Biochemist: One phenylalanine stands out at this site, on a target helix, surrounded by phenylalanines from the binder. The target is a SnoaL-like domain protein from Bacteroidota: MNTTMTSKDAVAGFFSAFGSGDFEGVLNAFDDNVKIVAVREGALQEGSLYGTYEGREGLQAFLSGMGSEFNTQAFDVANVMGEGNVAFANGSFTHEIKKTGKLFSSDWALMCVVENGKIKEYHFFEDSQSYTEANQ

Our starting design is an 83-residue minibinder: QKFNPKIIFLFFLFFPLFDLLDAMESAKGNDEERRRLRRKFRRLMKRNLREVFENLADDDEVRAAARRALRLMRRKLRKIRRQ

Modelled complex:
Amino acid sequence: MNTTMTSKDAVAGFFSAFGSGDFEGVLNAFDDNVKIVAVREGALQEGSLYGTYEGREGLQAFLSGMGSEFNTQAFDVANVMGEGNVAFANGSFTHEIKKTGKLFSSDWALMCVVENGKIKEYHFFEDSQSYTEANQ
Amino acid sequence: QKFNPKIIFLFFLFFPLFDLLDAMESAKGNDEERRRLRRKFRRLMKRNLREVFENLADDDEVRAAARRALRLMRRKLRKIRRQ
């Protein structure tokens, strides 16, 4: 019998796994059919991480893309909140963009839909103008 | 809650190795492809261990996370070899 995990707990667990380098914990936080939206819905465009990623292949592409493009210098989680199946988080980061050497700093927000203790929808929001400028 | 950026770096440094292990499992029955993927894995692992040793080795949290990741990789490789 599965113990029901709150949406807040599922998202907080994801961040805890990520922050401790727990590879299995990060991958297991997501539903097999997860929908990930990096800032904008739509097809992935060359030179940008923005778009929609689906399923395990999408999750792997999303994580690989972030690792390929960013050297993270700071990442802060300020709040995690949840009600029903929906959870929100916010914080800030600084990444160095590998291809330009420029810094990309942003506040961020995350909205997740959690079902059966797993993240089923994951929508990450940030300053897209700063992302574009740091990549030029 | 501030994250240790060296842990984030380690996560993304090692993530492509886990992708290669998954690819090797998916290539079950194709010995030629598995040998190609194993060579790529070995080269990337050597480079990544050097990076950890040179830049991250003085952080106890990073060393512990790296050891956990390496144990997991060995377990996955052992599973692949049994086939």
């Amino acid at each position: 019998m599965n113990t029901t995990m709150t949406s807040k707990d599922a998202v907080a667990g994801f961040f805890s796994a990520f922050g401790s380098g727990d590879f299995e914990g990060v991958l297991n936080a997501f539903d097999d059919n997860v929908k990930i939206v990096a800032v904008r819905e739509g097809a992935l465009q060359e030179g940008s991480l923005y778009g929609t990623y689906e399923g395990r292949e999408g999750l792997q592409a999303f994580l690989s893309g972030m690792g390929s493009e960013f050297n993270t210098q700071a990442f802060d989680v300020a709040n995690v909140m949840g009600e029903g199946n929906v959870a929100f988080a916010n914080g800030s980061f600084t990444h160095e963009i590998k291809k330009t050497g420029k810094l990309f700093s942003s506040d961020w927000a995350l909205m997740c839909v959690v079902e059966n203790g797993k993240i089923k929808e994951y929508h990450f929001f940030e300053d897209s103008q700063s992302y574009t400028e740091a990549n030029q | 809650q501030k994250f240790n950026p060296k842990i984030i770096f380690l996560f993304f440094l090692f993530f492509p190795l886990f992708d290669l292990l998954d690819a090797m499992e998916s290539a079950k029955g194709n010995d030629e492809e598995r040998r190609r993927l194993r060579r790529k894995f070995r080269r990337l692992m050597k480079r990544n261990l050097r990076e950890v040793f040179e830049n991250l080795a003085d952080d106890d949290e990073v060393r512990a996370a790296a050891r956990r990741a390496l144990r997991l990789m060995r377990r996955k490789l052992r599973k692949i070899r049994r086939q």

Structural biologist: That residue is the target's Phe23. The structures and binding outcomes we discuss are all computed, and none has been measured. Each round mutates the reference, the best binder so far.

Biochemist: What does phenylalanine 12 to serine do?

Structural biologist: It is predicted to be neutral, so the reference stays. In the binder's first helix, Phe12 lies against target Phe18, Leu63, Met66 and Gly67. Serine keeps only Gly67, though shifts in neighbouring contacts may compensate.

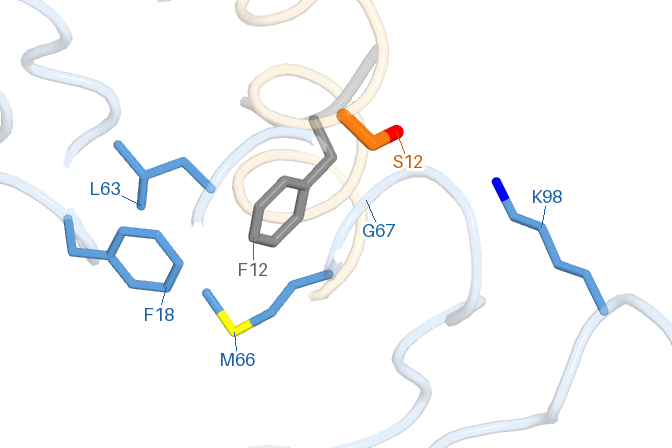
Phenylalanine 12 to serine beside target Phe18, Leu63, Met66 and Gly67, with the old side chain gray, the new orange and the target's residues blue. These views use one predicted model apiece and draw its polar contacts as dashes; only those that persist from model to model count as bonds in the text.

Biochemist: And methionine 73 to phenylalanine, in the third helix?

Structural biologist: A predicted gain, and it becomes the reference. Methionine makes no steady target contact, while the ring grazes target Phe23. Binder Phe11 also gains target Gly21, and binder Phe18 gains Leu27, so the benefit may be indirect.

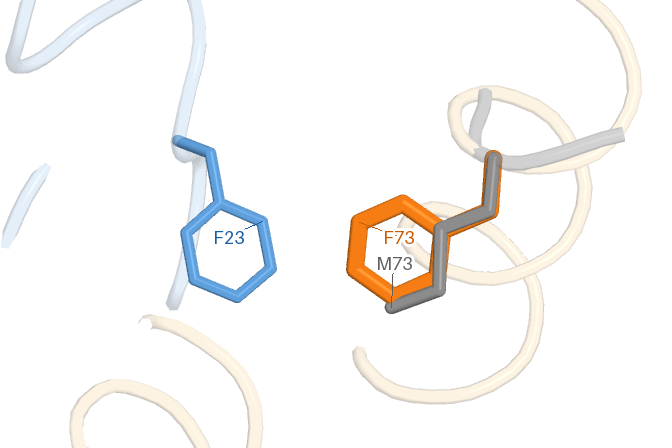
Methionine 73 to phenylalanine near target Phe23.

Biochemist: How about isoleucine 8 to aspartate with phenylalanine 15 to tyrosine?

Structural biologist: They are predicted to be severely damaging, and no reliable bound arrangement emerges. Binder Ile8 normally rests on target Phe18, Thr72 and Phe75, and binder Phe15 on a patch around Leu63. Burying a charge at position 8 is a plausible cause, but the tyrosine could contribute.

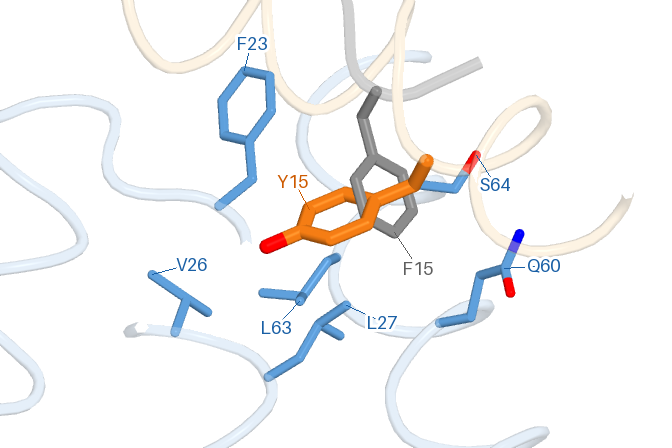
Phenylalanine 15 to tyrosine near target Phe23, Leu27, Gln60 and Leu63.

Biochemist: Phenylalanine 3 to tyrosine, with phenylalanine 11 to leucine?

Structural biologist: The modelled interaction gets weaker. In the binder's opening loop, tyrosine hydrogen-bonds to the backbone of target Phe15 but gives up packing against Phe18 and Phe75. Leucine no longer reaches target Val26 or Leu63. Either loss of nonpolar contact could matter.

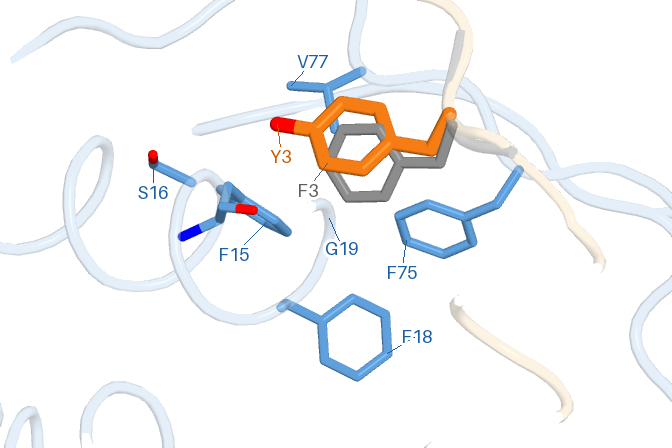
Phenylalanine 3 to tyrosine among target Phe15, Phe18, Phe75 and Val77.

Biochemist: What about phenylalanine 73 to leucine?

Structural biologist: A large predicted loss. Leucine has no steady hold on the target, while binder Phe15 loses target Phe23 and binder Phe18 loses Leu27. The ring may support its neighbours, though its light touch hardly explains so big a drop.

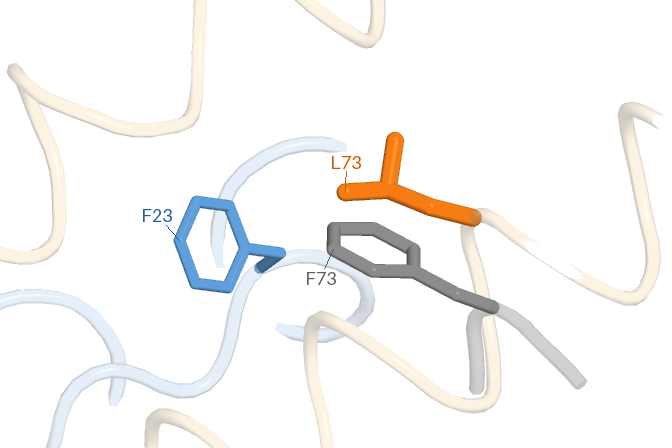
Phenylalanine 73 to leucine near target Phe23.

Biochemist: Leucine 10 to lysine, together with alanine 65 to lysine?

Structural biologist: That design underperforms badly in silico, with no convincing placement on the target. Leu10 has no steady target contact, and Ala65 only brushes target Ser20. Long, charged side chains might crowd the interface or disturb the binder's fold.

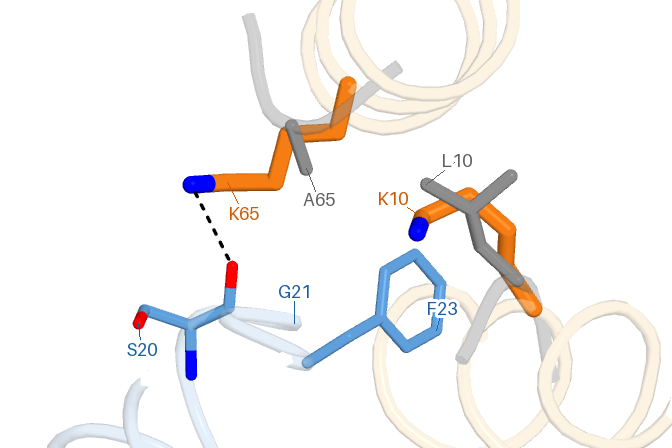
Leucine 10 and alanine 65 to lysine near target Ser20, Gly21 and Phe23.

Biochemist: Phenylalanine 3 to tryptophan, with phenylalanine 15 to valine?

Structural biologist: The pair is predicted to be deleterious. Tryptophan keeps the old contacts, whereas the short valine retains target Leu63 and Ser64 but loses Phe23, Leu27 and Gln60. Either the added bulk or the lost reach could be responsible.

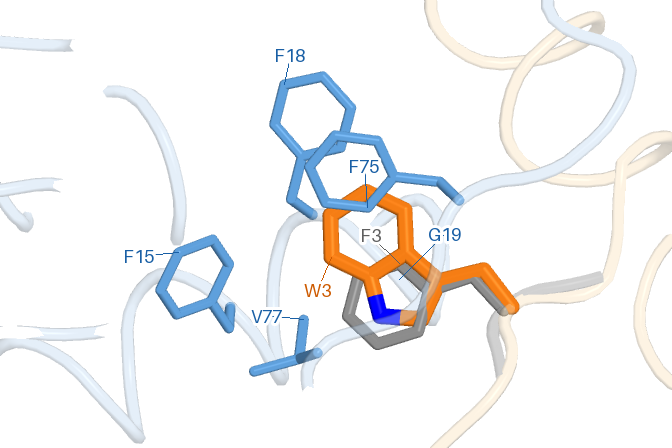
Phenylalanine 3 to tryptophan among target Phe15, Phe18, Phe75 and Val77.

Biochemist: Phenylalanine 3 to leucine, with phenylalanine 18 to tyrosine?

Structural biologist: This outperforms the reference in silico and replaces it. Leucine lets go of target Phe15 but keeps Phe18, Gly19, Phe75 and Val77. Tyrosine extends the binder's contact from target Leu27 to Phe23 and Glu24, where a hydroxyl suits the polar edge. The credit can't be divided.

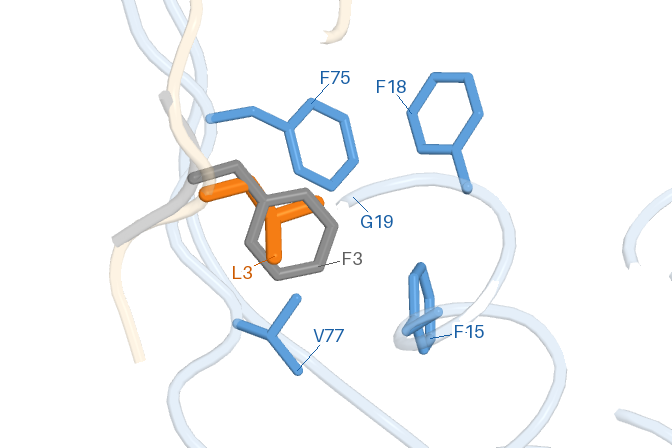
Phenylalanine 3 to leucine among target Phe18, Gly19, Phe75 and Val77.

Biochemist: How does phenylalanine 11 to isoleucine fare?

Structural biologist: It underperforms in silico. Isoleucine keeps target Phe18, Gly21 and Phe23 but misses Val26, as leucine does. This hydrophobic hollow seems to need the ring's length.

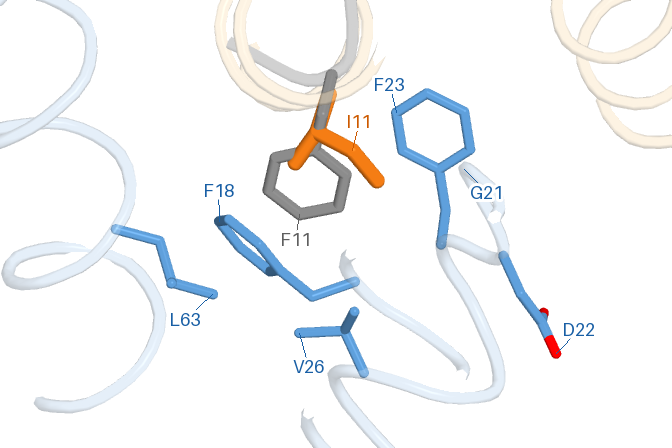
Phenylalanine 11 to isoleucine near target Phe18, Phe23 and Val26.

Biochemist: Leucine 3 to arginine, plus phenylalanine 14 to glutamine?

Structural biologist: The modelled interaction gets much weaker. Arginine keeps the backbone hydrogen bond to target Phe75 but loses Phe18 and Gly19. Glutamine merely skims target Phe23, where the ring sits snugly. Both put polar groups on a greasy surface, a likely cost.

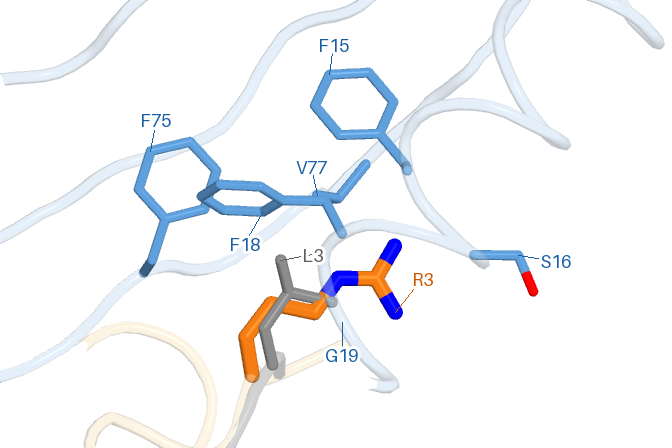
Leucine 3 to arginine near target Phe18, Gly19, Phe75 and Val77.

Biochemist: Glutamine 1 to phenylalanine, with glutamate 61 to aspartate?

Structural biologist: Both together are predicted to be tolerated, leaving the reference unchanged. The ring keeps the backbone bond to target Val77 and leans on that residue, but binder Leu3 loses it, perhaps an even trade. Aspartate drops only a faint contact with target Gly19.

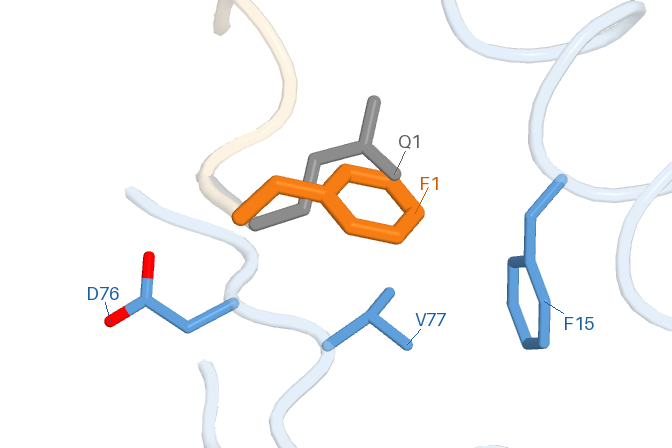
Glutamine 1 to phenylalanine beside target Asp76 and Val77.

Biochemist: And alanine 69 to methionine?

Structural biologist: No predicted change, so alanine stays. Methionine settles against target Gly21 and Phe23, where alanine only grazes Phe23. The extra contact brings no evident benefit.

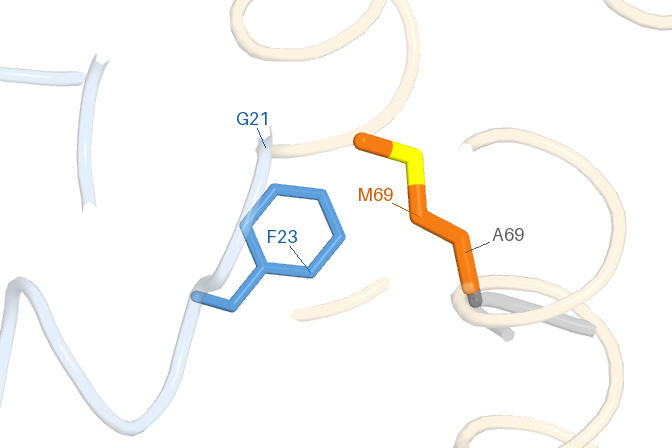
Alanine 69 to methionine beside target Gly21 and Phe23.

Biochemist: What happens with isoleucine 8 to arginine?

Structural biologist: It is predicted to be deleterious. Arginine keeps isoleucine's partners and adds a hydrogen bond to target Thr72, but binder Leu3 loses target Phe18 and binder Tyr18 loses Phe23. The bond probably can't repay placing a charge beside aromatic rings.

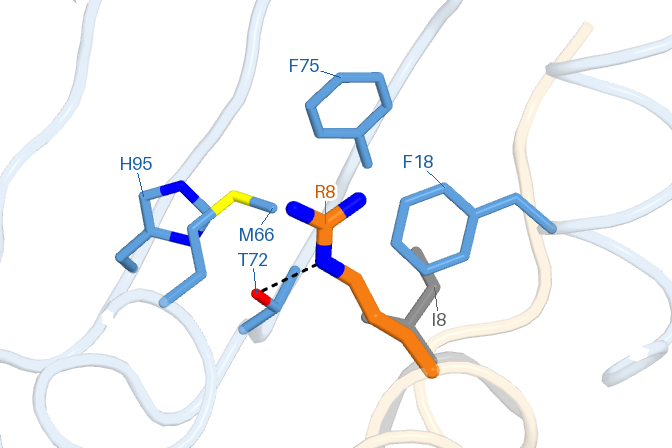
Isoleucine 8 to arginine near target Phe18, Thr72 and Phe75.

Biochemist: Glutamine 1 to tyrosine, with phenylalanine 15 to glutamate?

Structural biologist: The outcome is predicted to be neutral, and neither is kept. Tyrosine adds packing on target Val77. Glutamate holds target Leu63 and Ser64 while losing Phe23 and Gln60, so position 15 can apparently accept a charge, at least in this pairing.

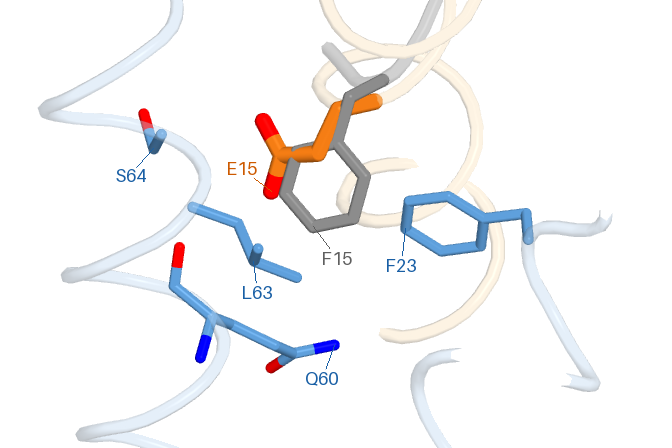
Phenylalanine 15 to glutamate near target Phe23, Gln60, Leu63 and Ser64.

Biochemist: Phenylalanine 9 to proline?

Structural biologist: That is predicted to be highly damaging. Losing a glancing contact with target Asn71 seems too little to explain it. Proline lacks a backbone amide hydrogen and probably distorts the first helix, which carries much of the interface.

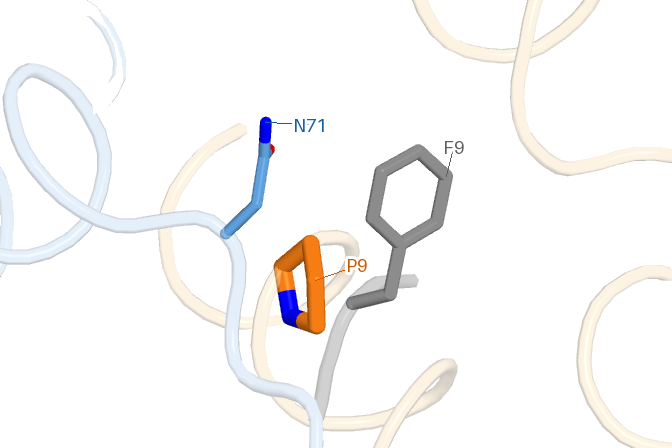
Phenylalanine 9 to proline near target Asn71.

Biochemist: Glutamine 1 to methionine, with phenylalanine 15 to lysine?

Structural biologist: The modelled interaction is about as strong as before, so the reference stands. Methionine touches target Phe15 and Val77. Lysine loses target Ser64, but lies along Phe23 and Leu63 and hydrogen-bonds to Gln60, its long stem perhaps standing in for the ring.

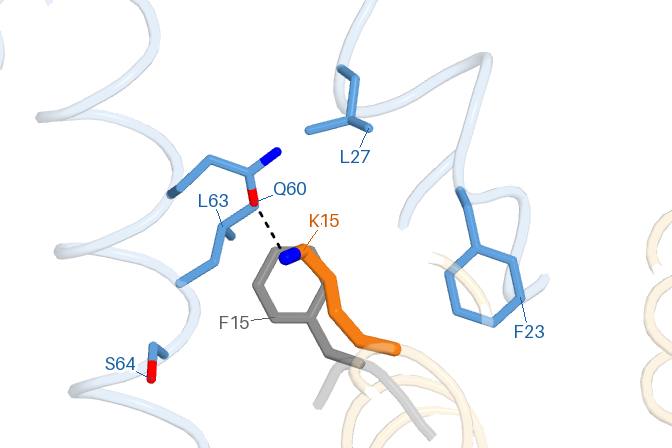
Phenylalanine 15 to lysine near target Phe23, Gln60 and Leu63.

Biochemist: Isoleucine 8 to valine, with glutamate 61 to glutamine?

Structural biologist: A predicted loss. Valine, one carbon smaller, no longer reaches target Phe75, and glutamine loses the faint touch on Gly19. Since aspartate at 61 appears tolerated, I suspect the valine, though it isn't isolated.

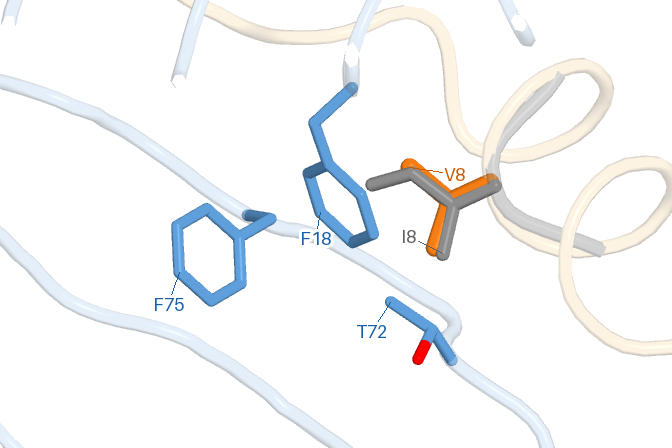
Isoleucine 8 to valine near target Phe18, Thr72 and Phe75.

Biochemist: Leucine 10 to phenylalanine, with aspartate 19 to leucine?

Structural biologist: The combination is predicted to be advantageous and is carried forward. Phe10 reaches target Phe23, which leucine does not. Leu19 packs against target Gln60, which aspartate only brushes, although binder Asp22 loses its hydrogen bond there. Either new nonpolar contact could account for the gain.

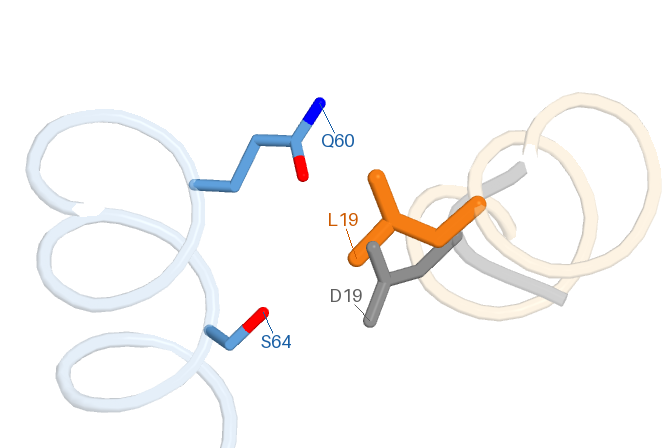
Aspartate 19 to leucine near target Gln60 and Ser64.

Biochemist: Which design comes out best overall?

Structural biologist: That one, carrying Leu3, Phe10, Tyr18, Leu19 and Phe73. It far outperforms the start in silico, and its interface is confidently predicted: QKLNPKIIFFFFLFFPLYLLLDAMESAKGNDEERRRLRRKFRRLMKRNLREVFENLADDDEVRAAARRALRLFRRKLRKIRRQ

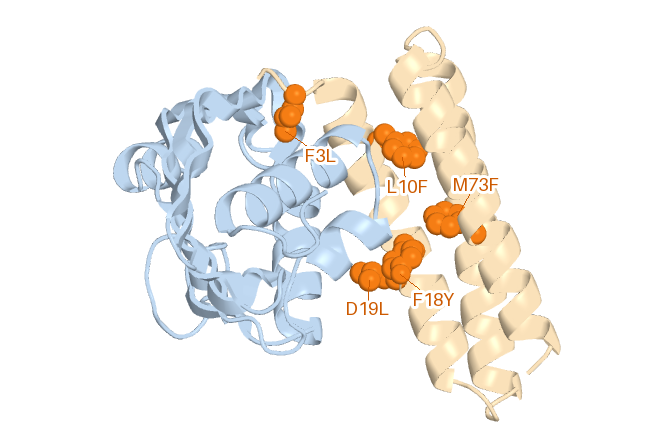
The whole final complex, with the target pale blue, the binder pale orange and side chains that differ from the start as orange spheres.

Biochemist: So what does this target want from a binder?

Structural biologist: The predictions favor a hydrophobic, largely aromatic collar around target Phe23, formed by binder Phe10, Phe11, Phe14, Phe15, Tyr18 and Phe73. Rings at 11 and 73 have the clearest support. Leu19 borders this collar at target Gln60, while Tyr18's hydroxyl and binder Lys76 meet target Glu24.

They also favor nonpolar side chains against target Phe18 and Phe75: isoleucine at binder position 8 and leucine at 3, the latter judged only alongside Tyr18. Positions 1 and 3 bind the target strand through backbone hydrogen bonds in the model. Positions 1, 12 and 69 look permissive, as does 15 for long, charged side chains in the pairings seen.

The predictions argue against charge at 8, smaller side chains at 11 or 73, and proline within the first helix. On the weaker evidence of paired mutations, they also discourage valine at 8 and charged or polar replacements at 3, 10, 14 and 65.